# Side-chain replacements in a minibinder against a Cloacimonadota protein

A glutamate projects from a loop at one end of the site studied here, placing a negative charge beside a stretch of nonpolar and aromatic residues, beyond which lie lysines and an arginine. The site belongs to the pyridoxamine 5'-phosphate oxidase N-terminal domain-containing protein of a Cloacimonadota bacterium, and the binder was a helical design of 89 residues.

Target sequence: MNKKRLVGFLKKTELMYLATCVDGNPHVRCMALIYYENSIWCCSKSNRLKVLEIRQNDLIEICILTESKKDLGSIRGNGKAIIITDKKIRKKLSEKIPFFKAYWESPDDDDFTLIKLEINNFMFHDPDDKQFYSISYPQERRKYVPTQSIGTSKPSVSHLTRGR

Starting binder sequence: MDEGIRFLSDLFIEQSDLLNVLILRSHRRAGLSDRSFARILVDFARRLLRDYRAGNIRPSAGASRLSPADAVRELERFIREYARRYGRR

Predicted complex (target, then binder):
């Protein structure tokens, strides 16, 4: 199973493309990928459009280019963005963000938005064997309470299957 | 903590996400020193200034009350201050 290989790429990846969608309009941008405790995290100043979009619609997708000595591959994943309010988690993650001190003096700063990406299913194109894998990534239930968007009907969850 | 980078990120919101990736990459590859961090910031600010003068980017809408000419002067001041503080080494 290529779960260990998937995690290996996630641990060494700095760049992900994060897609949001509001009122049927897609938006995408680069984000620094923080991999910590088997989870994908990112952060932003609180008044950025991406944060406002996530608060309105927490459904997201990520895309990552993977590379080996042999070839190129990719990782795509879909799931939900969760804005983290727990002070202990914010402090711990702030210590893992090397550019944190460029923006914020304290993890308690209201201008610091910490986001956990709960990706339930990955489509992994392994650059070494050139095969595609659909990988379920179990999400552990945690004590922190996510802030949910209001008023958006949730689509049925679709897991990616093998192929493509 | 760093008023210069906050200023830059508020003026050029979309480009600041790329800066964060560059900082993370440098940290993972070699660790960040004050000098290497300053070099990344100065190089990034110089690219923004070049692209702005070429008409390839604009300050983010509503991010600052500065005129375009004032924004250029603030970028130039930022570059001089960081270069002076951390030197060339």
């Amino acid at each position: 199973m290529n779960k260990k290989r998937l995690v290996g790429f996630l641990k060494k990846t700095e760049l992900m493309y994060l897609a949001t969608c509001v009122d049927g309009n897609p938006h995408v941008r680069c984000m620094a990928l923080i991999y910590y405790e088997n989870s994908i995290w990112c952060c932003s100043k609180s008044n950025r459009l991406k944060v406002l979009e996530i608060r309105q619609n927490d459904l997201i997708e990520i895309c990552i280019l993977t590379e080996s000595k042999k070839d190129l591959g990719s990782i795509r994943g879909n799931g939900k963005a969760i804005i983290i309010t727990d002070k202990k988690i914010r402090k711990k993650l702030s210590e893992k963000i090397p550019f944190f001190k460029a923006y914020w003096e304290s993890p308690d700063d209201d201008d610091f938005t910490l986001i956990k990406l709960e990706i339930n299913n990955f489509m992994f194109h392994d650059p070494d064997d050139k095969q595609f894998y659909s990988i379920s990534y179990p999400q552990e239930r945690r004590k922190y309470v996510p802030t949910q968007s209001i008023g958006t009907s949730k689509p049925s969850v679709s897991h990616l299957t093998r192929g493509r | 903590m760093d008023e210069g980078i906050r200023f830059l990120s508020d003026l050029f919101i979309e480009q600041s996400d790329l800066l964060n990736v560059l900082i993370l990459r440098s940290h993972r590859r070699a660790g960040l020193s004050d000098r290497s961090f300053a070099r990344i910031l100065v190089d990034f600010a110089r690219r923004l200034l070049r692209d702005y003068r070429a008409g390839n980017i604009r300050p983010s809408a509503g991010a600052s009350r500065l005129s375009p000419a004032d924004a250029v002067r603030e970028l130039e001041r930022f570059i001089r201050e960081y270069a002076r503080r951390y030197g060339r080494r």

All structures and outcomes were computed, and none was measured in an assay. Each mutant was made from and compared with the baseline, the best design up to that point.

In the starting model, the binder's second helix ran from target Arg48 and Lys50, past Phe99 and Tyr103, to the loop glutamate, Glu14. Its N-terminal loop and first helix lay against target residues 101 to 103, Lys45 and Arg48.

## N20R+R25H

Against the baseline, the N20R+R25H mutant lost heavily on predicted affinity. In the binder's second helix, Asn20 had rested on target Phe99 and Tyr103 and hydrogen-bonded to the latter, while Arg25 had formed a salt bridge with target Glu14. The mutant could not be placed reliably, so its contacts were unknown. Arginine may have been too long for the aromatic patch, and histidine, short and mostly neutral, a poor partner for a carboxylate.

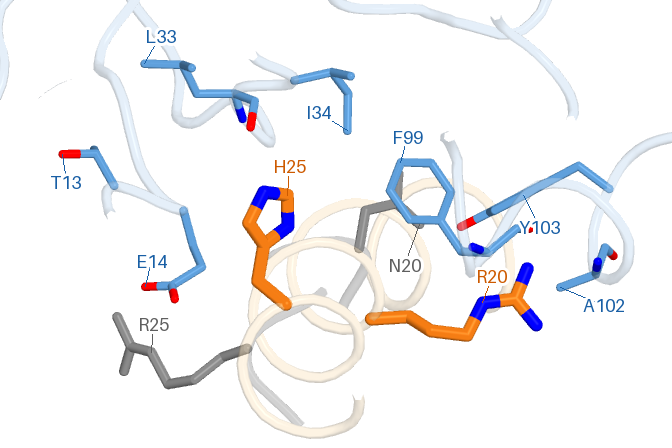
N20R+R25H laid onto the earlier design's pose, with old side chains in gray, new ones in orange, and target residues including Glu14, Phe99 and Tyr103 in blue. Only one of the repeated predictions is pictured each time, with dashes for its possible hydrogen bonds; the text goes by what most predictions agree on, which may be fewer bonds.

## S9W+N20K

Per the model, binding after S9W+N20K moved downward. Ser9, in the binder's first helix, had touched target Tyr103 and made a backbone hydrogen bond to Arg48, whereas tryptophan found no lasting partner. Binder Lys20 stayed on target Phe99 and Tyr103 without the hydrogen bond. The binder shifted, losing the salt bridge from its Asp10 to target Lys45 as its Glu74 and Arg77 paired with target Lys45 and Glu105. Either larger side chain could have displaced it.

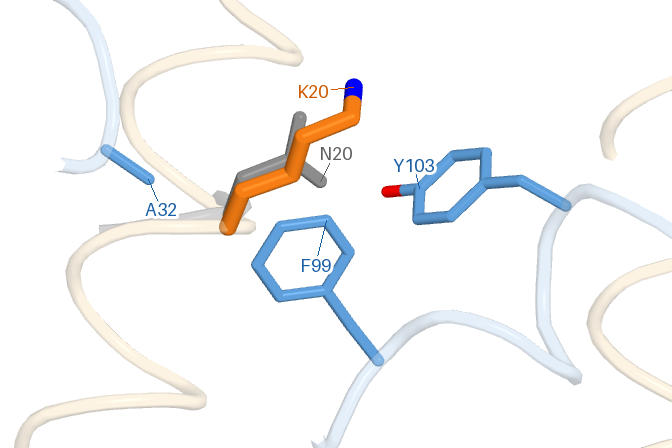
N20K beside target Ala32, Phe99 and Tyr103.

## I23V+R25W+F37A

The I23V+R25W+F37A replacements severely compromised predicted affinity. Binder Ile23 had lain against target Phe99, binder Arg25 had paired with target Glu14, and Phe37 of the binder's third helix had grazed target Ala102. No dependable pose emerged. Removing the charge opposite the glutamate was one plausible cause, although trimming the hydrophobic side chains could also have loosened the interface or the fold.

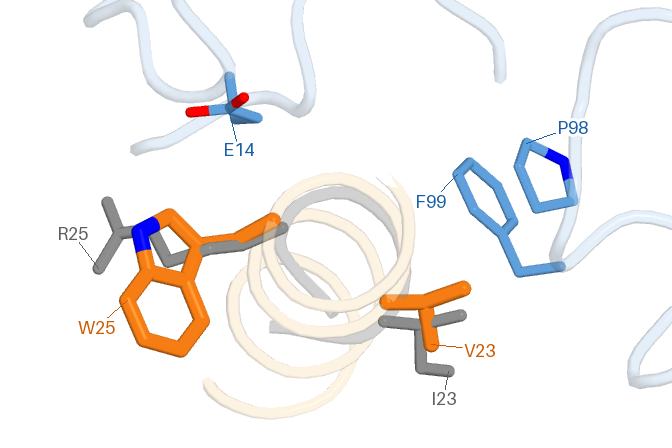
I23V and R25W with target Glu14, Pro98 and Phe99.

## I13Y+N20L

The computed effect of I13Y+N20L on binding was strongly detrimental. Ile13, early in the binder's second helix, had leaned on target Arg48, but the mutant's placement was too uncertain to assign new contacts. Leucine resembles asparagine in size yet cannot hydrogen-bond to target Tyr103, which hinted that polarity mattered at binder position 20. The bulky tyrosine remained an alternative explanation.

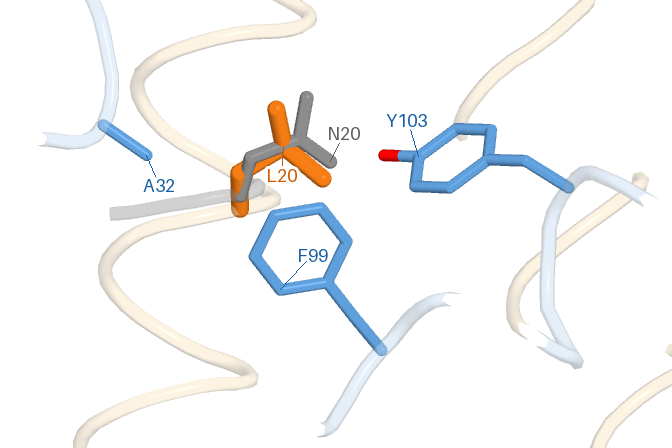
N20L near target Ala32, Phe99 and Tyr103.

## R28S

When R28S was evaluated, the binder was predicted to bind far more weakly than the baseline. Arg28, late in the binder's second helix, had lain along target Glu14 and hydrogen-bonded to the backbone of target Thr13 and Leu33. With serine, the model reached no trustworthy arrangement. Arginine can donate hydrogen bonds to backbone carbonyls well beyond the reach of serine, so this lone replacement probably removed an anchor.

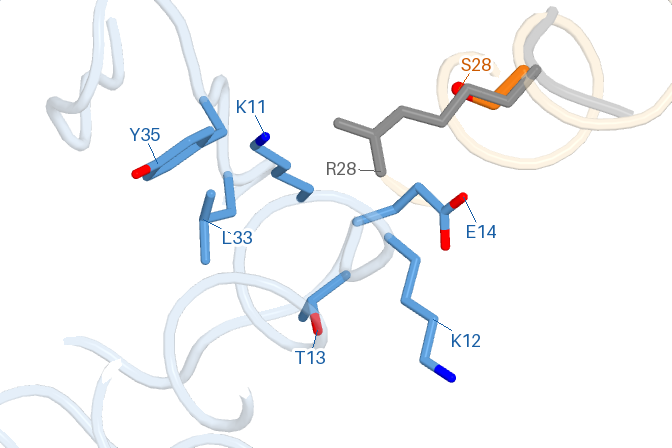
R28S with target residues including Thr13, Glu14 and Leu33.

## I13P+Y86H

I13P+Y86H strengthened predicted binding, and both replacements were carried forward. Binder Pro13 rested on target Arg48 as isoleucine had, while position 86, in the binder's fourth helix, made no persistent contact before or after. Proline is often tolerated near the start of a helix and may have stiffened the backbone there, but the contacts did not explain the gain or assign it to either replacement.

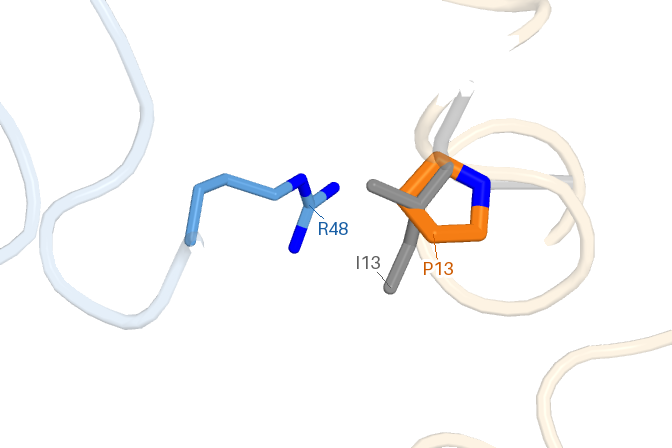
I13P beside target Arg48.

## M1V+A30S+D51E

Against the new baseline, the M1V+A30S+D51E mutant won on modelled affinity, and all three replacements were kept. Binder Met1 had by then lain against target Glu105. Valine retained that contact, added target Trp104 and formed a main-chain hydrogen bond with target Lys101, while neighbouring binder Asp2 bonded likewise to target Ala102. Binder positions 30 and 51, in the second and third helices, engaged the target in neither form. A better-seated N-terminus was a reasonable inference, although M1V was never tested alone.

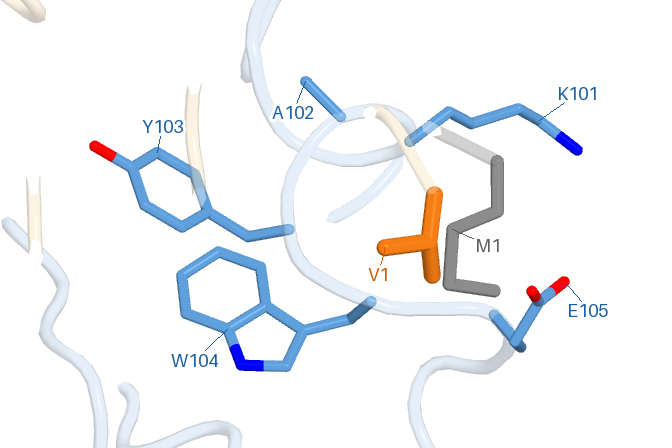
M1V with target Lys101, Ala102, Tyr103, Trp104 and Glu105.

## V72A

Per the model, binding after V72A moved upward, and this mutant became the baseline. Neither valine nor alanine at this position in the binder's fourth helix held a contact with the target, so the interface offered no explanation. Alanine favors helices more than valine does and may have helped the fold.

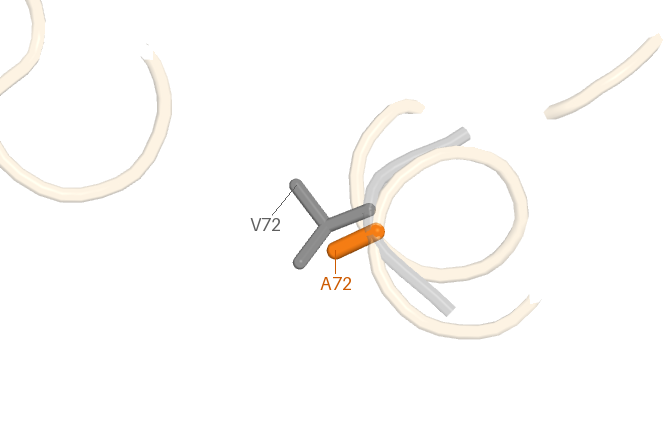
V72A, with no target residue close enough to be drawn.

## V1P+L24K

The V1P+L24K replacements left predicted affinity about level and were not retained. Binder Pro1 touched only target Glu105, giving up Trp104 and the hydrogen bond to Lys101. In the second helix, binder Lys24 preserved leucine's packing against target Glu14, Ala32, Ile34 and Pro98, and took over the backbone hydrogen bonds to Thr13 and Leu33 from binder Arg28. That arginine turned to the backbone of target Lys12 and replaced binder Arg25 in the salt bridge with target Glu14. Gains and losses may have cancelled.

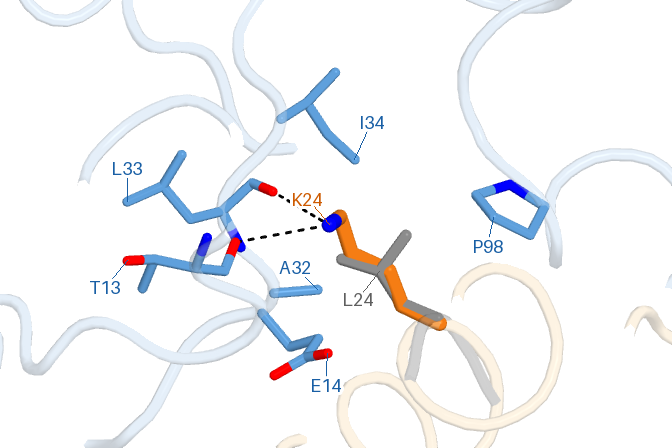
L24K among target Thr13, Glu14, Ala32, Leu33, Ile34 and Pro98.

## I57V+G62E+A83E

The effect of I57V+G62E+A83E on modelled binding was highly detrimental. Binder loop positions 57 and 62 and fourth-helix position 83 had no stable target contact in either design. Nevertheless, binder Val1 detached from target Lys101, Trp104 and Glu105, while binder Ser9 and Ser16 gained hydrogen bonds to target Tyr103 and Arg48, respectively. The cause was presumably indirect, perhaps a loop altered by losing its flexible glycine.

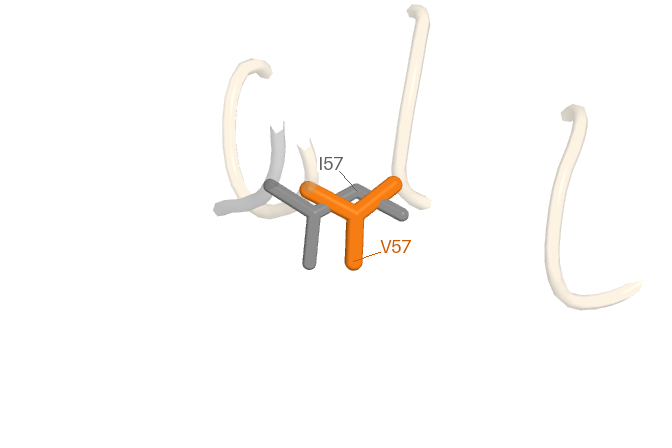
I57V, with no target residue near enough to appear.

## D2A+P13V+L18E

The D2A+P13V+L18E mutant was computed to bind much more weakly than the baseline. Binder Ala2 only brushed target Lys101 and Ala102, lacking aspartate's main-chain hydrogen bond to the latter, and binder Val1 again came away. In the second helix, binder Val13 still met target Arg48, and binder Glu18 met target Cys30 as leucine had. Release of the N-terminus, loss of proline's rigidity and a charge at a formerly nonpolar contact could each have contributed.

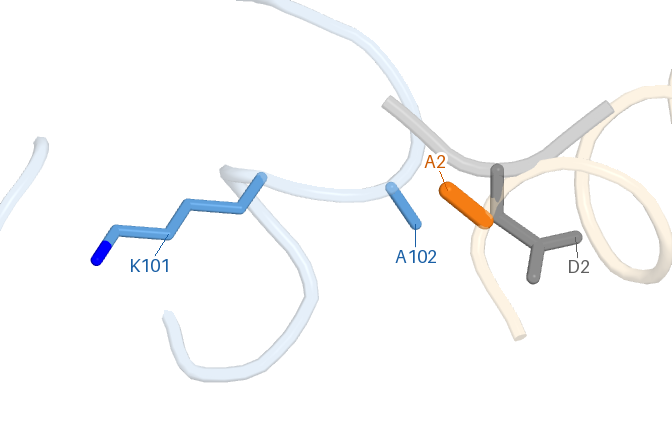
D2A beside target Lys101 and Ala102.

## R25L

R25L greatly weakened predicted binding. Leucine still lay against target Glu14 but could not form a salt bridge. Binder Arg28 took up that pairing, and binder Val1 lost its hold on the target. The result suggested a preference for arginine at position 25, consistent with the histidine and tryptophan mutants. Because V1P+L24K had transferred the same salt bridge without net cost, the loss of positive charge or the loosened N-terminus may have mattered more than the pairing itself.

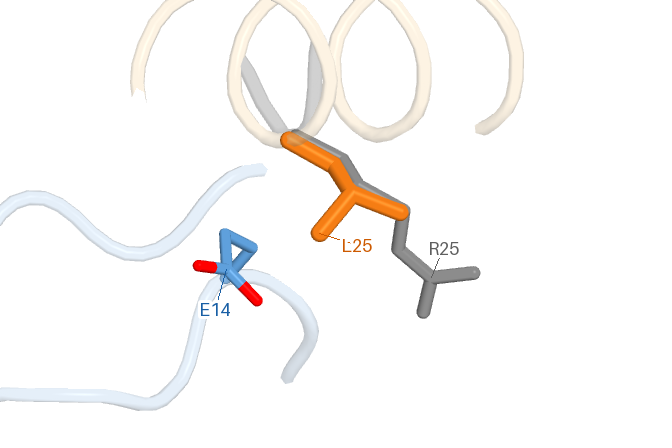
R25L opposite target Glu14.

## D10Y+N20P+H27L

Against the baseline, the D10Y+N20P+H27L mutant lost on expected affinity. Binder Asp10 had formed salt bridges with target Lys45 and Arg48, whereas tyrosine made no lasting contact. Binder Ser9 and Pro13 also left target Arg48, which paired with binder Asp17 instead. Binder Pro20 kept the aromatic packing without the hydrogen bond, and binder Leu27 remained on target Pro98 like histidine. The missing acid and a proline within the helix were both plausible liabilities.

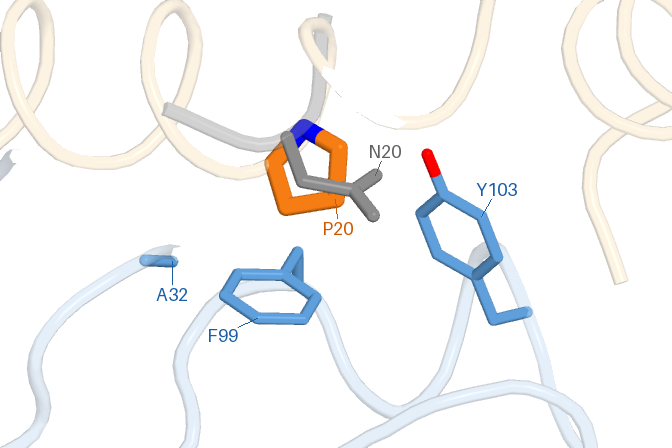
N20P with target Ala32, Phe99 and Tyr103.

## V1M+L24Y

Modelled binding after V1M+L24Y moved downward. Binder Met1 kept valine's contacts and added target Tyr103, while binder Tyr24 kept leucine's and hydrogen-bonded to the backbone of target Leu33. Binder Arg28, however, exchanged that backbone partner for target Lys11, and binder Val21 parted from target Glu14. The ring may have crowded its neighbours, though the added contacts made the decline hard to explain.

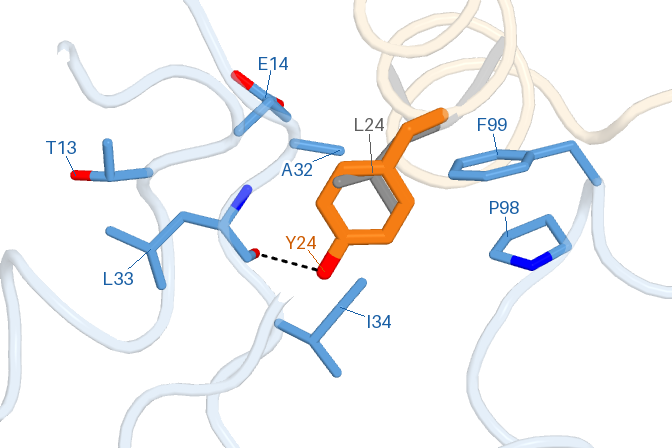
L24Y among target residues including Glu14, Leu33, Ile34 and Pro98.

## I23F+L24K+R29I

The I23F+L24K+R29I replacements sharply compromised computed affinity. Binder Phe23 reached target Pro98 as well as Phe99. Binder Lys24 again bonded to the backbone of target Thr13 and Leu33, but no longer lay against Glu14 or Ala32. Isoleucine abolished the salt bridge from binder Arg29 to target Glu14, and although binder Arg28 gained one, the contacts of binder Val1 disappeared. Since L24K had been tolerated alongside V1P, the other replacements or the combination seemed likelier causes.

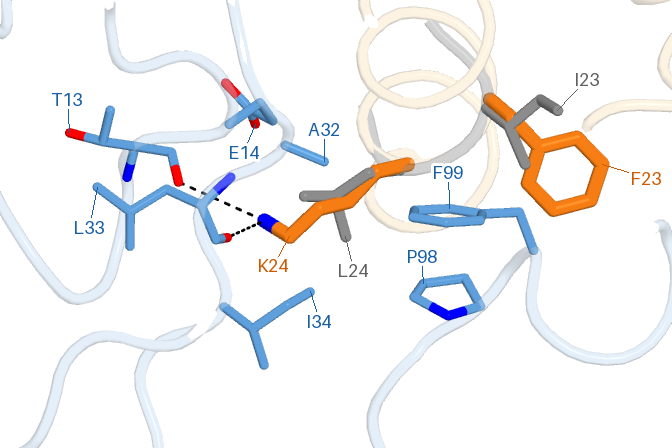
L24K and I23F with target residues including Thr13, Leu33, Pro98 and Phe99.

## The resulting design

The best design was the baseline established by V72A. It carried M1V+I13P+A30S+D51E+V72A+Y86H and was predicted to bind far better than the starting binder, with a confidently modelled interface.

Final binder sequence: VDEGIRFLSDLFPEQSDLLNVLILRSHRRSGLSDRSFARILVDFARRLLREYRAGNIRPSAGASRLSPADAARELERFIREYARRHGRR

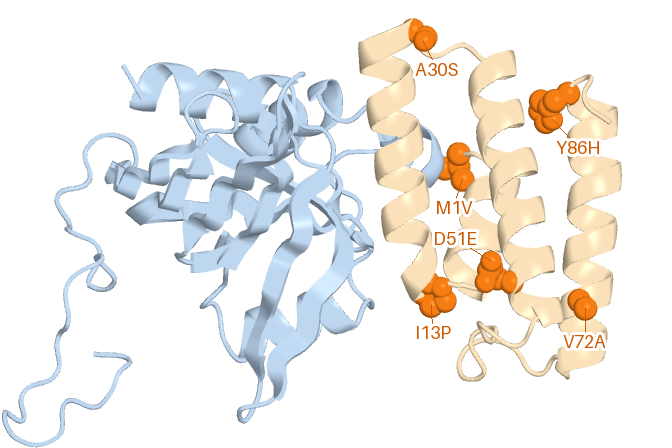
The whole final complex, with the target in pale blue, the binder in pale orange and side chains that differ from the start as orange spheres.

## What the predictions favored

Around target Glu14, the predictions favored long, positive side chains: binder Arg25 and Arg29 for salt bridges, and binder Arg28 to reach the backbone of target Thr13 and Leu33. Positions 25 and 28 had the firmest support, each having been replaced alone. At the basic end of the site, acidic binder Asp10 and Asp17 complemented target Lys45, Arg48 and Lys50, with binder Pro13 resting on the arginine.

Between these charged ends, aliphatic binder residues at 21, 23 and 24 covered the surface around target Ala32, Ile34, Pro98 and Phe99, and the small amide of binder Asn20 bonded to target Tyr103. Every mutant lacking that asparagine fared worse, although each carried other replacements. The favored designs also seated binder Val1 and Asp2 against the backbone of target Lys101 and Ala102.

The predictions argued against removing the arginines near the glutamate and, less certainly, against losing binder Asp10 or placing large aromatic residues at binder positions 9, 13, 23 and 24. Positions away from the interface also called for care, since alanine at binder position 72 improved predicted binding, whereas another set of distant replacements greatly reduced it.